Researcher: The target is a STAS/SEC14 domain-containing protein from Alphaproteobacteria, possibly just one domain of it, and the binder is a 69-residue minibinder.

Target sequence: MPLYWTIDSRQQLVVVTAEGDVTRADVDDYLDAIEGGGAVAYRKLCDGRAGSLVMTHDEMMAVAVRFRSYHHRPVGALAIVLPHDKAEPVARMLGILASAERPLKLFTSLAPAQRWIDSLVPAQ

Starting design: SRSARDALKIAFLAFMWQGPGFDDPDLEEPVRRFFRRIIEEARRRGDDELVELAERLEAEVMEEFRRRQ

Predicted starting complex, target first:
């Protein structure tokens, strides 16, 4: 499976790993899982280092519309882990998204991403 | 520049998921500047596929700002 996740209700954490070609159907399955598991508001650690998006323009727009449908709901902080050659352009976009309500941060390795995610959680 | 196109797609989807709603007028101009900078850079490099992608994504995002106003 090119998109794999775990949902940890004790930590309120979703960990997502992309390995290979990630399709619209893979993303739809992920979204269905976090909805069904009550995890939309959980913090999310997304490791995309071994993945690629394989979508047409129309498929990408369909994913985007579904993503946007969550903007009225609390979503957790998002850490994204990417290879170096993709990280700088994404970091430029992230400067636009700086918001305390929906924290988003880019990393190139897993350990600092995990530390950042852990630093955002007060005692539940 | 396949890496640049992939990075733009990732940035766009991250914005659509994690970004605030399109009813924040303070974000419209910074987002427009981001897309225009990407398009300018892509044109200088002759990366027509990146130009086309960036123009289509810009149009979609800017239409959402207008719809929400």
């Amino acid at each position: 499976m090119p998109l794999y996740w775990t949902i940890d209700s004790r930590q309120q954490l979703v960990v997502v790993t992309a390995e290979g070609d990630v399709t619209r159907a893979d993303v739809d399955d992920y979204l269905d899982a976090i909805e069904g598991g009550g995890a939309v508001a959980y913090r999310k650690l997304c490791d995309g280092r071994a993945g690629s998006l394989v979508m047409t323009h129309d498929e990408m727009m369909a994913v985007a519309v579904r993503f946007r449908s969550y903007h009225h709901r609390p979503v957790g902080a998002l850490a994204i882990v990417l290879p170096h050659d993709k990280a700088e352009p994404v970091a430029r976009m992230l400067g636009i998204l700086a918001s305390a309500e929906r924290p988003l941060k880019l990393f190139t390795s897993l350990a600092p991403a995990q530390r950042w995610i852990d630093s955002l959680v007060p005692a539940q | 520049s396949r890496s640049a196109r992939d990075a733009l797609k990732i940035a766009f989807l991250a914005f659509m998921w994690q970004g605030p709603g399109f009813d924040d007028p303070d974000l419209e101009e910074p987002v427009r500047r981001f897309f225009r900078r990407i398009i300018e850079e892509a044109r200088r490099r002759g990366d027509d596929e990146l130009v086309e992608l960036a123009e289509r994504l810009e149009a979609e995002v800017m239409e959402e700002f207008r719809r929400r106003q």

Where does the binder sit?

Modeller: Its first helix lies along a largely hydrophobic site formed by the target's helices around M60 and M93, with nearby strands and loops. Its other two helices flank the first. Every structure and outcome here is computed, with no laboratory measurement behind it.

Researcher: Take W17I+Q18A+G19A. Binder W17 nestles among target L31, I34, K44, F67, Y70 and V75. Q18 hydrogen-bonds to the backbone of target G76 and P103, while W17 and G19 bond through their backbones to target R102. How does the bound state respond?

Modeller: It is predicted to be greatly destabilised. The binder shifts, I17 reaches only target F67 and L78, A18 only target P103, and those hydrogen bonds disappear. Lost bulk and polar anchoring probably both matter, though this mutant cannot separate them.

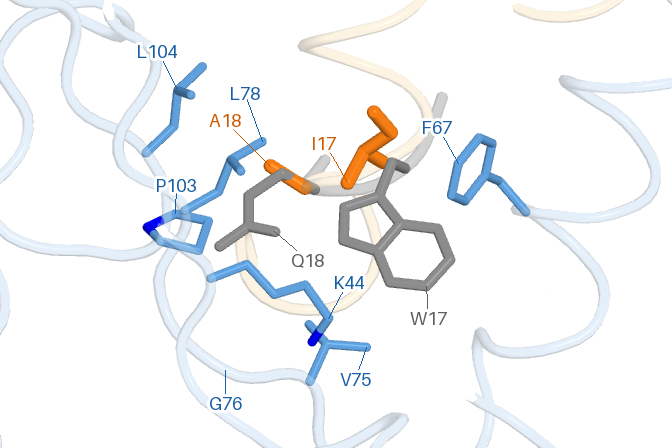
W17I and Q18A near target F67, L78 and P103, with old side chains gray, new ones orange and target residues blue. Throughout, dashed lines are the polar contacts of just the one model drawn; the text follows the consensus of the predictions, so the two can differ.

Researcher: In S3D+E64D+R68Y, binder S3 hydrogen-bonds to target D85, E64 forms a salt bridge with target R68, and the binder's own R68 has no steady partner. What happens to the strength of the complex?

Modeller: It weakens in the prediction, and the pose moves. Those bonds give way to like-charge pairings, D3 near target D85 and D64 near target D58, while Y68 finds no partner. Repulsion is a plausible cause.

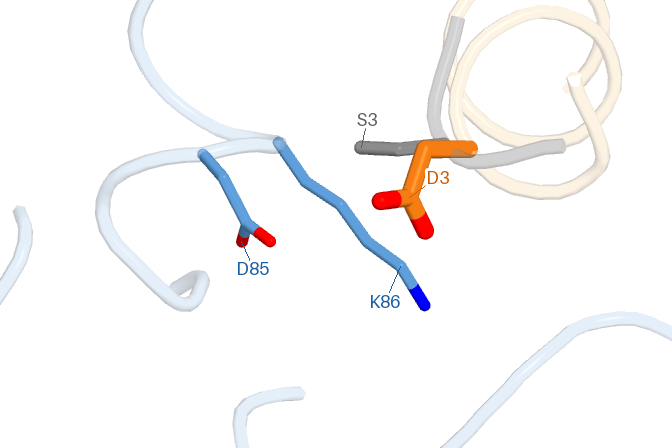
S3D beside target D85 and K86.

Researcher: Is W17I alone, replacing the ring beside target F67 and Y70, a gain or a loss for binding?

Modeller: A predicted loss, though smaller than with Q18A+G19A added. I17 keeps only target F67, suggesting that a short branched side chain cannot fill this pocket.

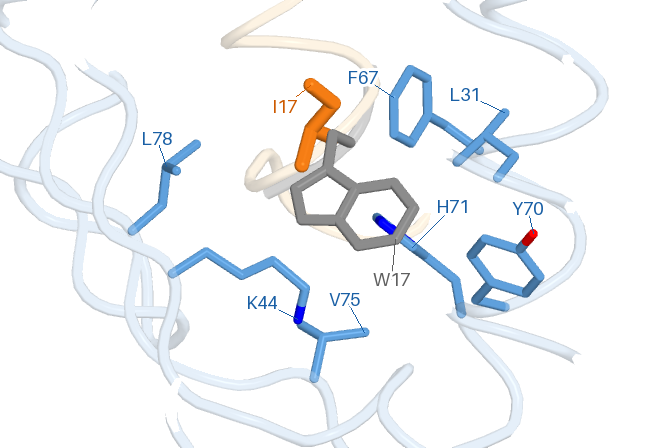
W17I among target K44, F67, Y70 and V75.

Researcher: Binder G21, in a loop, grazes target H71. Rate G21Y for affinity.

Modeller: Null, by the prediction. Y21 rests against target R102, but this added contact brings no evident benefit.

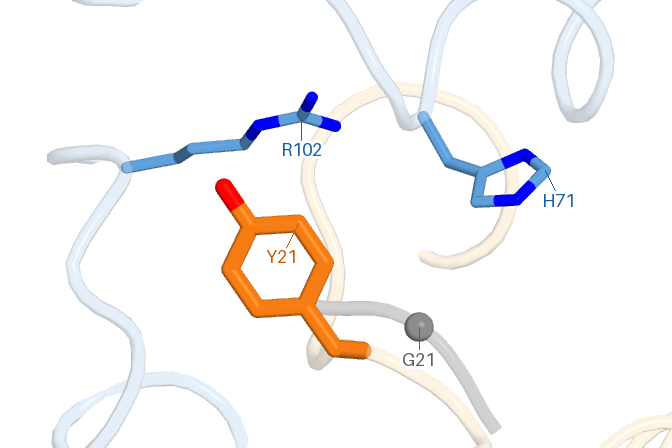
G21Y with target H71 and R102.

Researcher: Consider A7K+R56Q+R68L. Binder A7 meets target K86 and P89, R56 meets target H57, and binder R68 has no steady contact. What is the impact on the bound state?

Modeller: The model has it destabilised. K7 adds target V90, but Q56 and L68 have no partners, and the binder shifts, losing its S3 hydrogen bond to target D85. Lysine beside target K86 may be unfavorable, though no single mutation can be blamed.

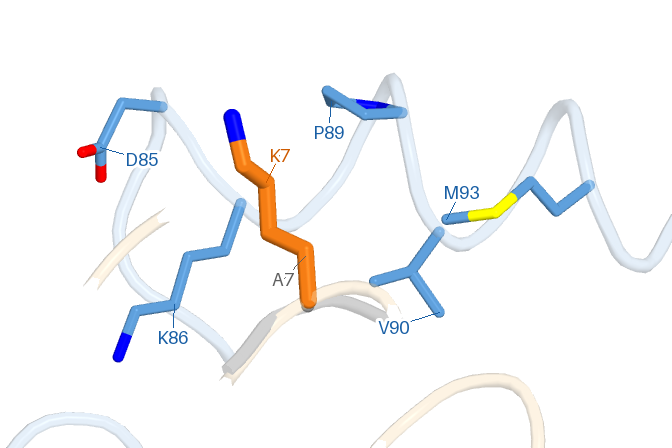
A7K near target K86, P89 and V90.

Researcher: Binder L57, in the third helix, leans on target M60. What does L57K do to the complex?

Modeller: It is expected to weaken it. K57 only brushes target M61, V65 and R68, and binder F12 and E60 lose target M61. A charged group probably suits this methionine-rich patch poorly.

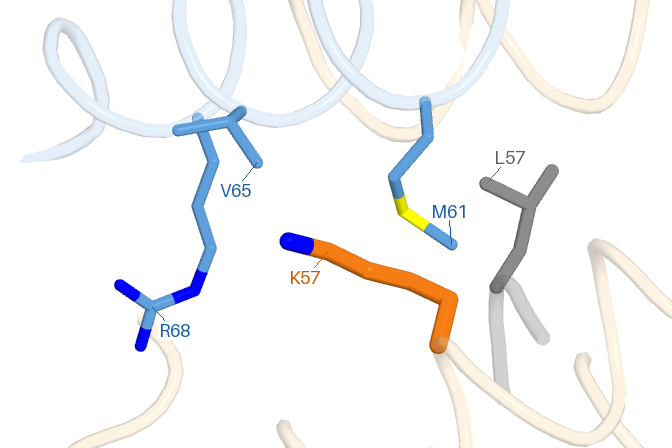
L57K near target M61, V65 and R68, with the old binder overlaid on the new pose.

Researcher: W17F puts a smaller aromatic in the pocket around target F67. Gain or loss?

Modeller: A loss, as modelled. F17 retains target K44, F67 and Y70 and the backbone bond to target R102, but misses target L31, I34 and V75. Tryptophan's size seems to matter as well as its aromaticity.

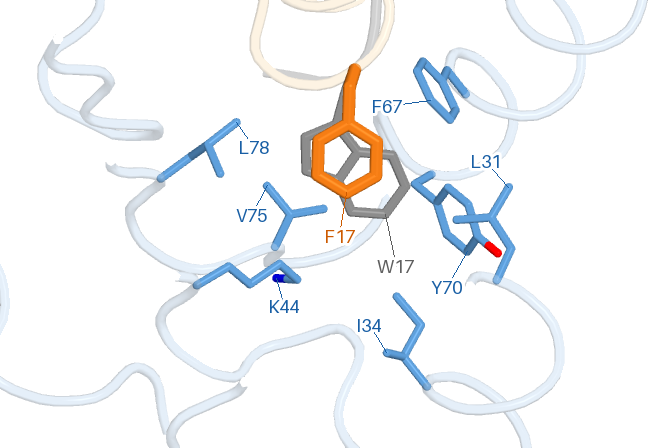
W17F among target L31, I34, K44, F67, Y70 and V75.

Researcher: Rate Q18K+F22W+D48R. Binder Q18 bonds to the backbone of target G76 and P103, F22 lies against target R68, and D48 has no steady contact.

Modeller: Positive for predicted affinity, so this becomes the best design so far and the base for further mutants. K18 bonds to the backbone of target R102 and lies along target L104. W22 covers target V65 and R68, while R48 has no partner. Lysine's reach or the broader ring could help, but the credit belongs to the set.

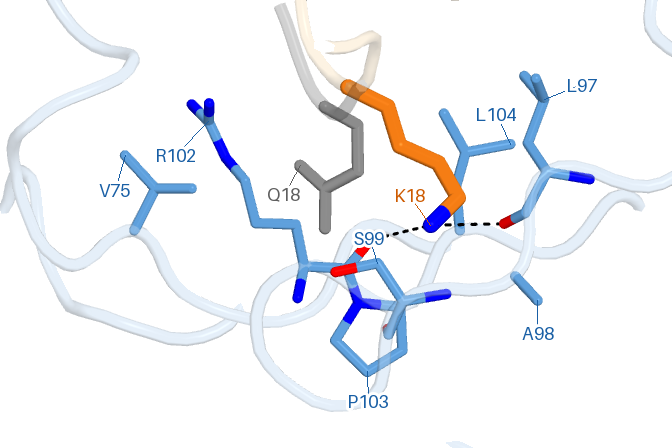
Q18K near target R102, P103 and L104.

Researcher: Binder L57 now touches target H57 and M61. How does L57H affect the bound state?

Modeller: It is strongly destabilised in the model. The new histidine hydrogen-bonds to target H57, but binder D6 and K9 lose target L53, and F12 loses target M60. Together with L57K, this suggests the position prefers a nonpolar side chain.

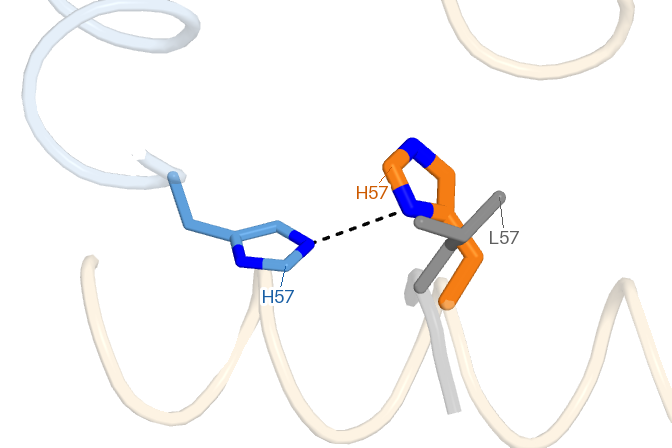
L57H beside target H57, with the old binder overlaid on the new pose.

Researcher: Binder E60 hydrogen-bonds to target H57, touches target M61 and sits near the like-charged target D58. What does E60A do to binding strength?

Modeller: Nothing notable is predicted. A60 still touches target M61. Losing the hydrogen bond may be offset by relieving the repulsion.

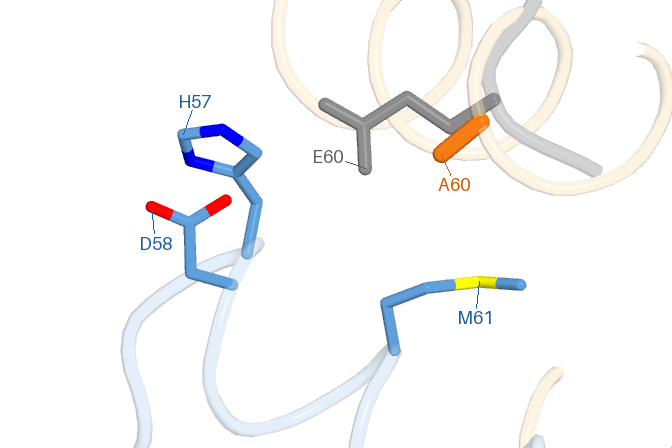
E60A with target H57, D58 and M61.

Researcher: Binder I10 sits against target L53, L82 and V90. Is I10Y a gain or a loss?

Modeller: A wash, computationally. Y10 keeps both target leucines and gives up target V90, so the spot apparently accepts a ring without rewarding it.

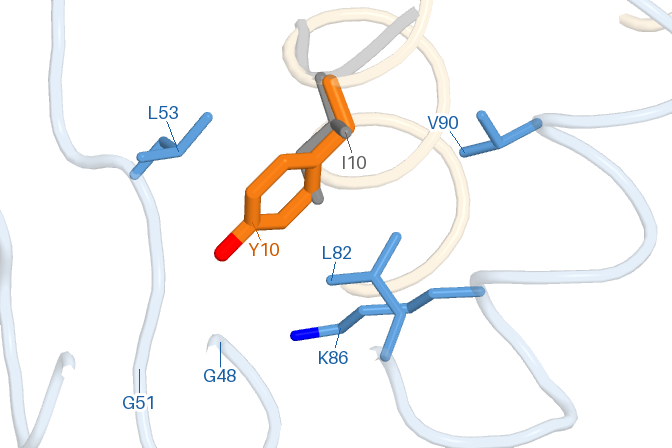
I10Y among target L53, L82 and V90.

Researcher: Rate D6T+A7W+W17M. Binder D6 has a salt bridge to target K86 and a hydrogen bond to the backbone of target L53. A7 touches target K86 and P89, and W17 occupies its pocket.

Modeller: Strongly negative for expected affinity, with a shifted pose. T6 loses both bonds, W7 keeps alanine's partners, and M17 meets only target F67 and L78. The poorer pocket filling fits the other W17 mutants, but its share is uncertain.

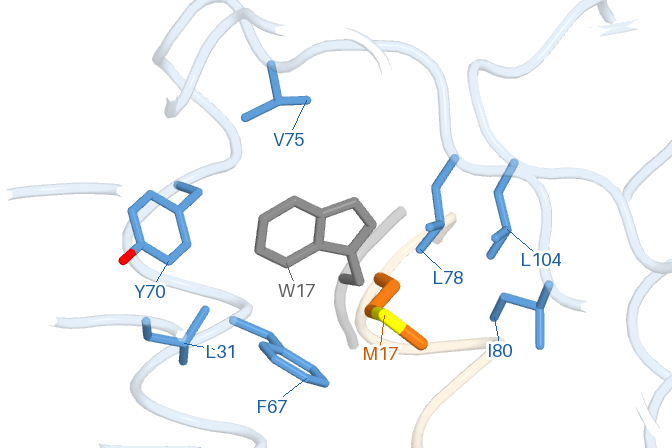
W17M among target F67, Y70, V75 and L78.

Researcher: Binder K18 bonds to the backbone of target R102 and touches target L104. What does K18R mean for the bound state?

Modeller: It is essentially unaltered in the prediction. R18 keeps both contacts and adds target L97. Either long, positive side chain seems able to reach the backbone here.

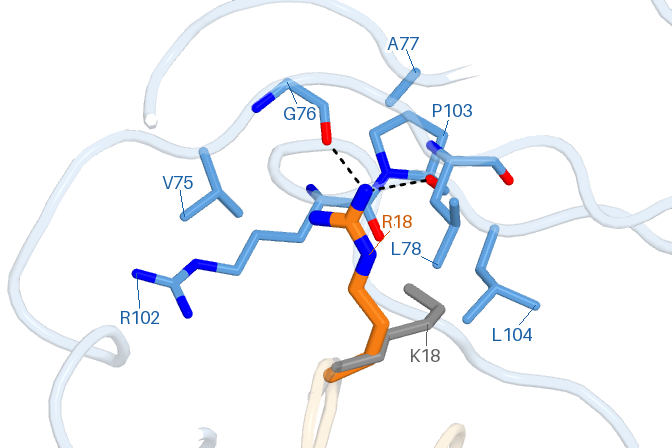
K18R near target R102 and L104.

Researcher: And K18R+E41D+R56M? K18 has those same partners, binder E41 forms a salt bridge with target R92, and R56 hydrogen-bonds to target H57. Does the complex change in strength?

Modeller: Not notably, as computed. R18 bonds to the backbone of target L97 instead, D41 loses contact, and M56 touches target H57 without the hydrogen bond. The lost bonds look dispensable, unless gains elsewhere mask their cost.

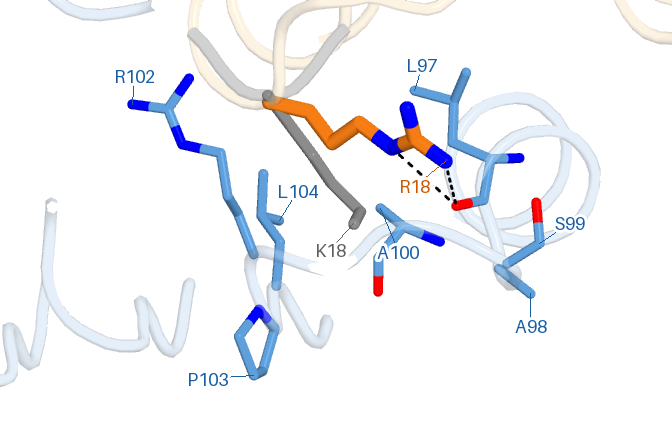
K18R near target L97, A100 and L104.

Researcher: Binder D23, in the loop, hydrogen-bonds to target H72. Gain or loss for D23N?

Modeller: A large predicted loss. N23 only skims target H71 and H72, and binder F34 loses target L94. A carboxylate may be the better partner for histidine, although the contacts hardly explain so large an effect.

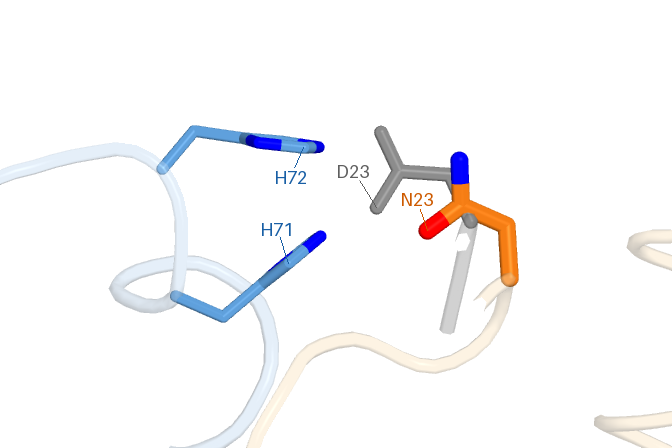
D23N beside target H71 and H72.

Researcher: Binder F12 rests on target M60 and A64. Rate F12Y.

Modeller: Positive, in the prediction, and it carries forward as the best design so far. Y12 adds target M61. The pose shifts, with binder M16 now bonding through its backbone to target H71, and K18 to the backbone of target A100. The hydroxyl has no evident bond of its own, so the benefit may come from this reseating.

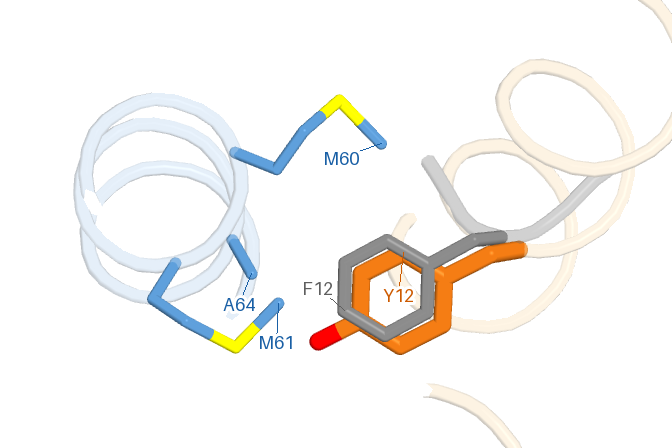
F12Y against target M60, M61 and A64.

Researcher: In P20I+P30K+F34I, binder P20 touches target H71 and R102, P30 touches target I96, and F34 spans target P89, R92, M93 and I96. How does the bound state fare?

Modeller: It is modelled as destabilised. I20 loses contact, K30 keeps target I96, and I34 no longer reaches target P89. Reduced packing or the loss of proline's rigidity could be responsible.

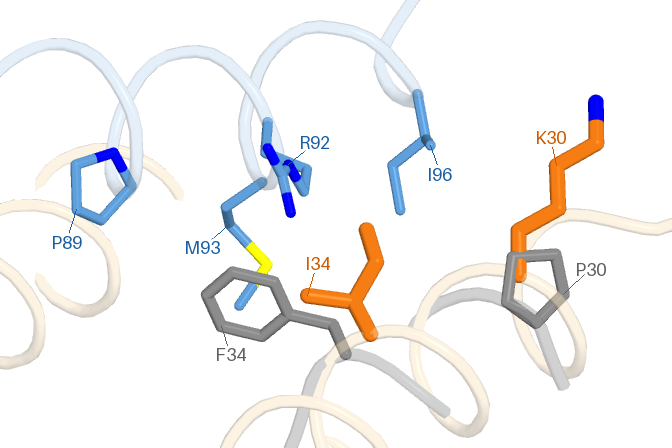
F34I and P30K near target P89, R92, M93 and I96.

Researcher: Binder E60 still bonds to target H57 and touches target M61. What does E60W do to the complex?

Modeller: Little, by the model. W60 covers target H57, M60 and M61, while binder Y12 loses target M61. With alanine also tolerated, this position seems permissive.

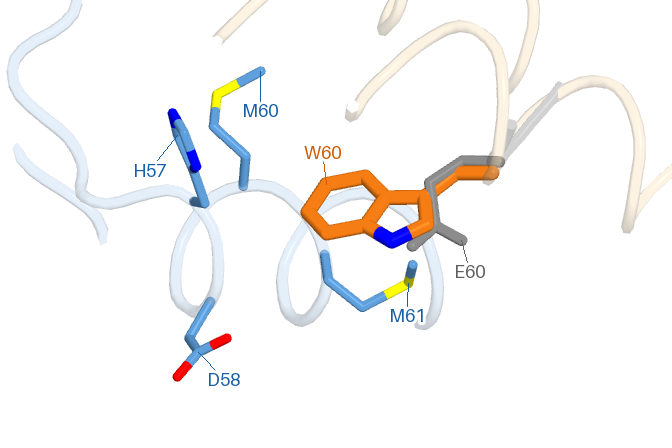
E60W with target H57, M60 and M61.

Researcher: Binder R68 now hydrogen-bonds to target H71, close to the target's own R68. Is R68H a gain or a loss?

Modeller: Neither, in predicted binding. H68 has no steady contact, so the lost bond and the relieved repulsion may cancel.

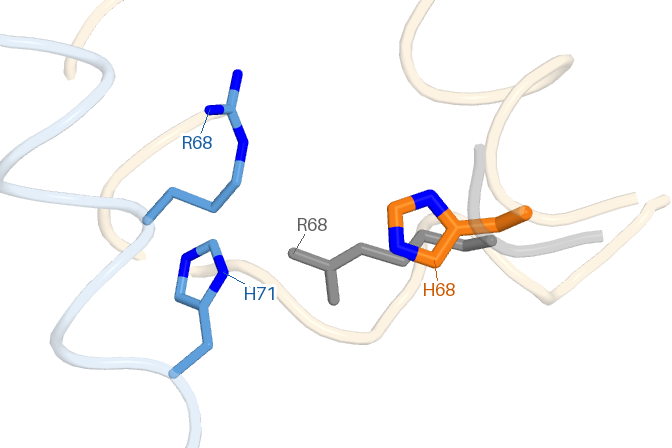
R68H near target R68 and H71.

Researcher: Which design is best overall?

Modeller: The one carrying F12Y+Q18K+F22W+D48R. It is predicted to bind far better than the start, with a confidently modelled interface.

Final design: SRSARDALKIAYLAFMWKGPGWDDPDLEEPVRRFFRRIIEEARRRGDRELVELAERLEAEVMEEFRRRQ

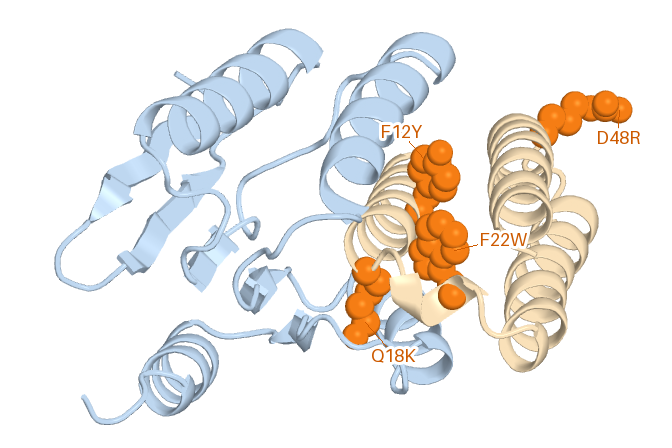
The final complex, target pale blue and binder pale orange, with side chains changed from the start as orange spheres.

Researcher: What does this target want from a binder?

Modeller: The predictions favor a first helix with a hydrophobic face. Binder W17 fills the pocket by target F67, Y70 and V75, where smaller residues do worse. Tyrosine beats phenylalanine at binder position 12, against target M60, M61 and A64. Position 10 accepts isoleucine or tyrosine, and position 18 takes lysine or arginine reaching the target backbone around R102.

They also favor keeping binder D23 and a nonpolar L57, although neither has a steady contact in the final pose. Binder S3, D6, P20 and F34 look worth retaining, on the weaker evidence of combined mutations. Added bulk at binder positions 21 and 60 brings no predicted gain. Avoid shrinking W17, neutralising D23, making position 57 polar and, more tentatively, placing acids beside target D85 or D58.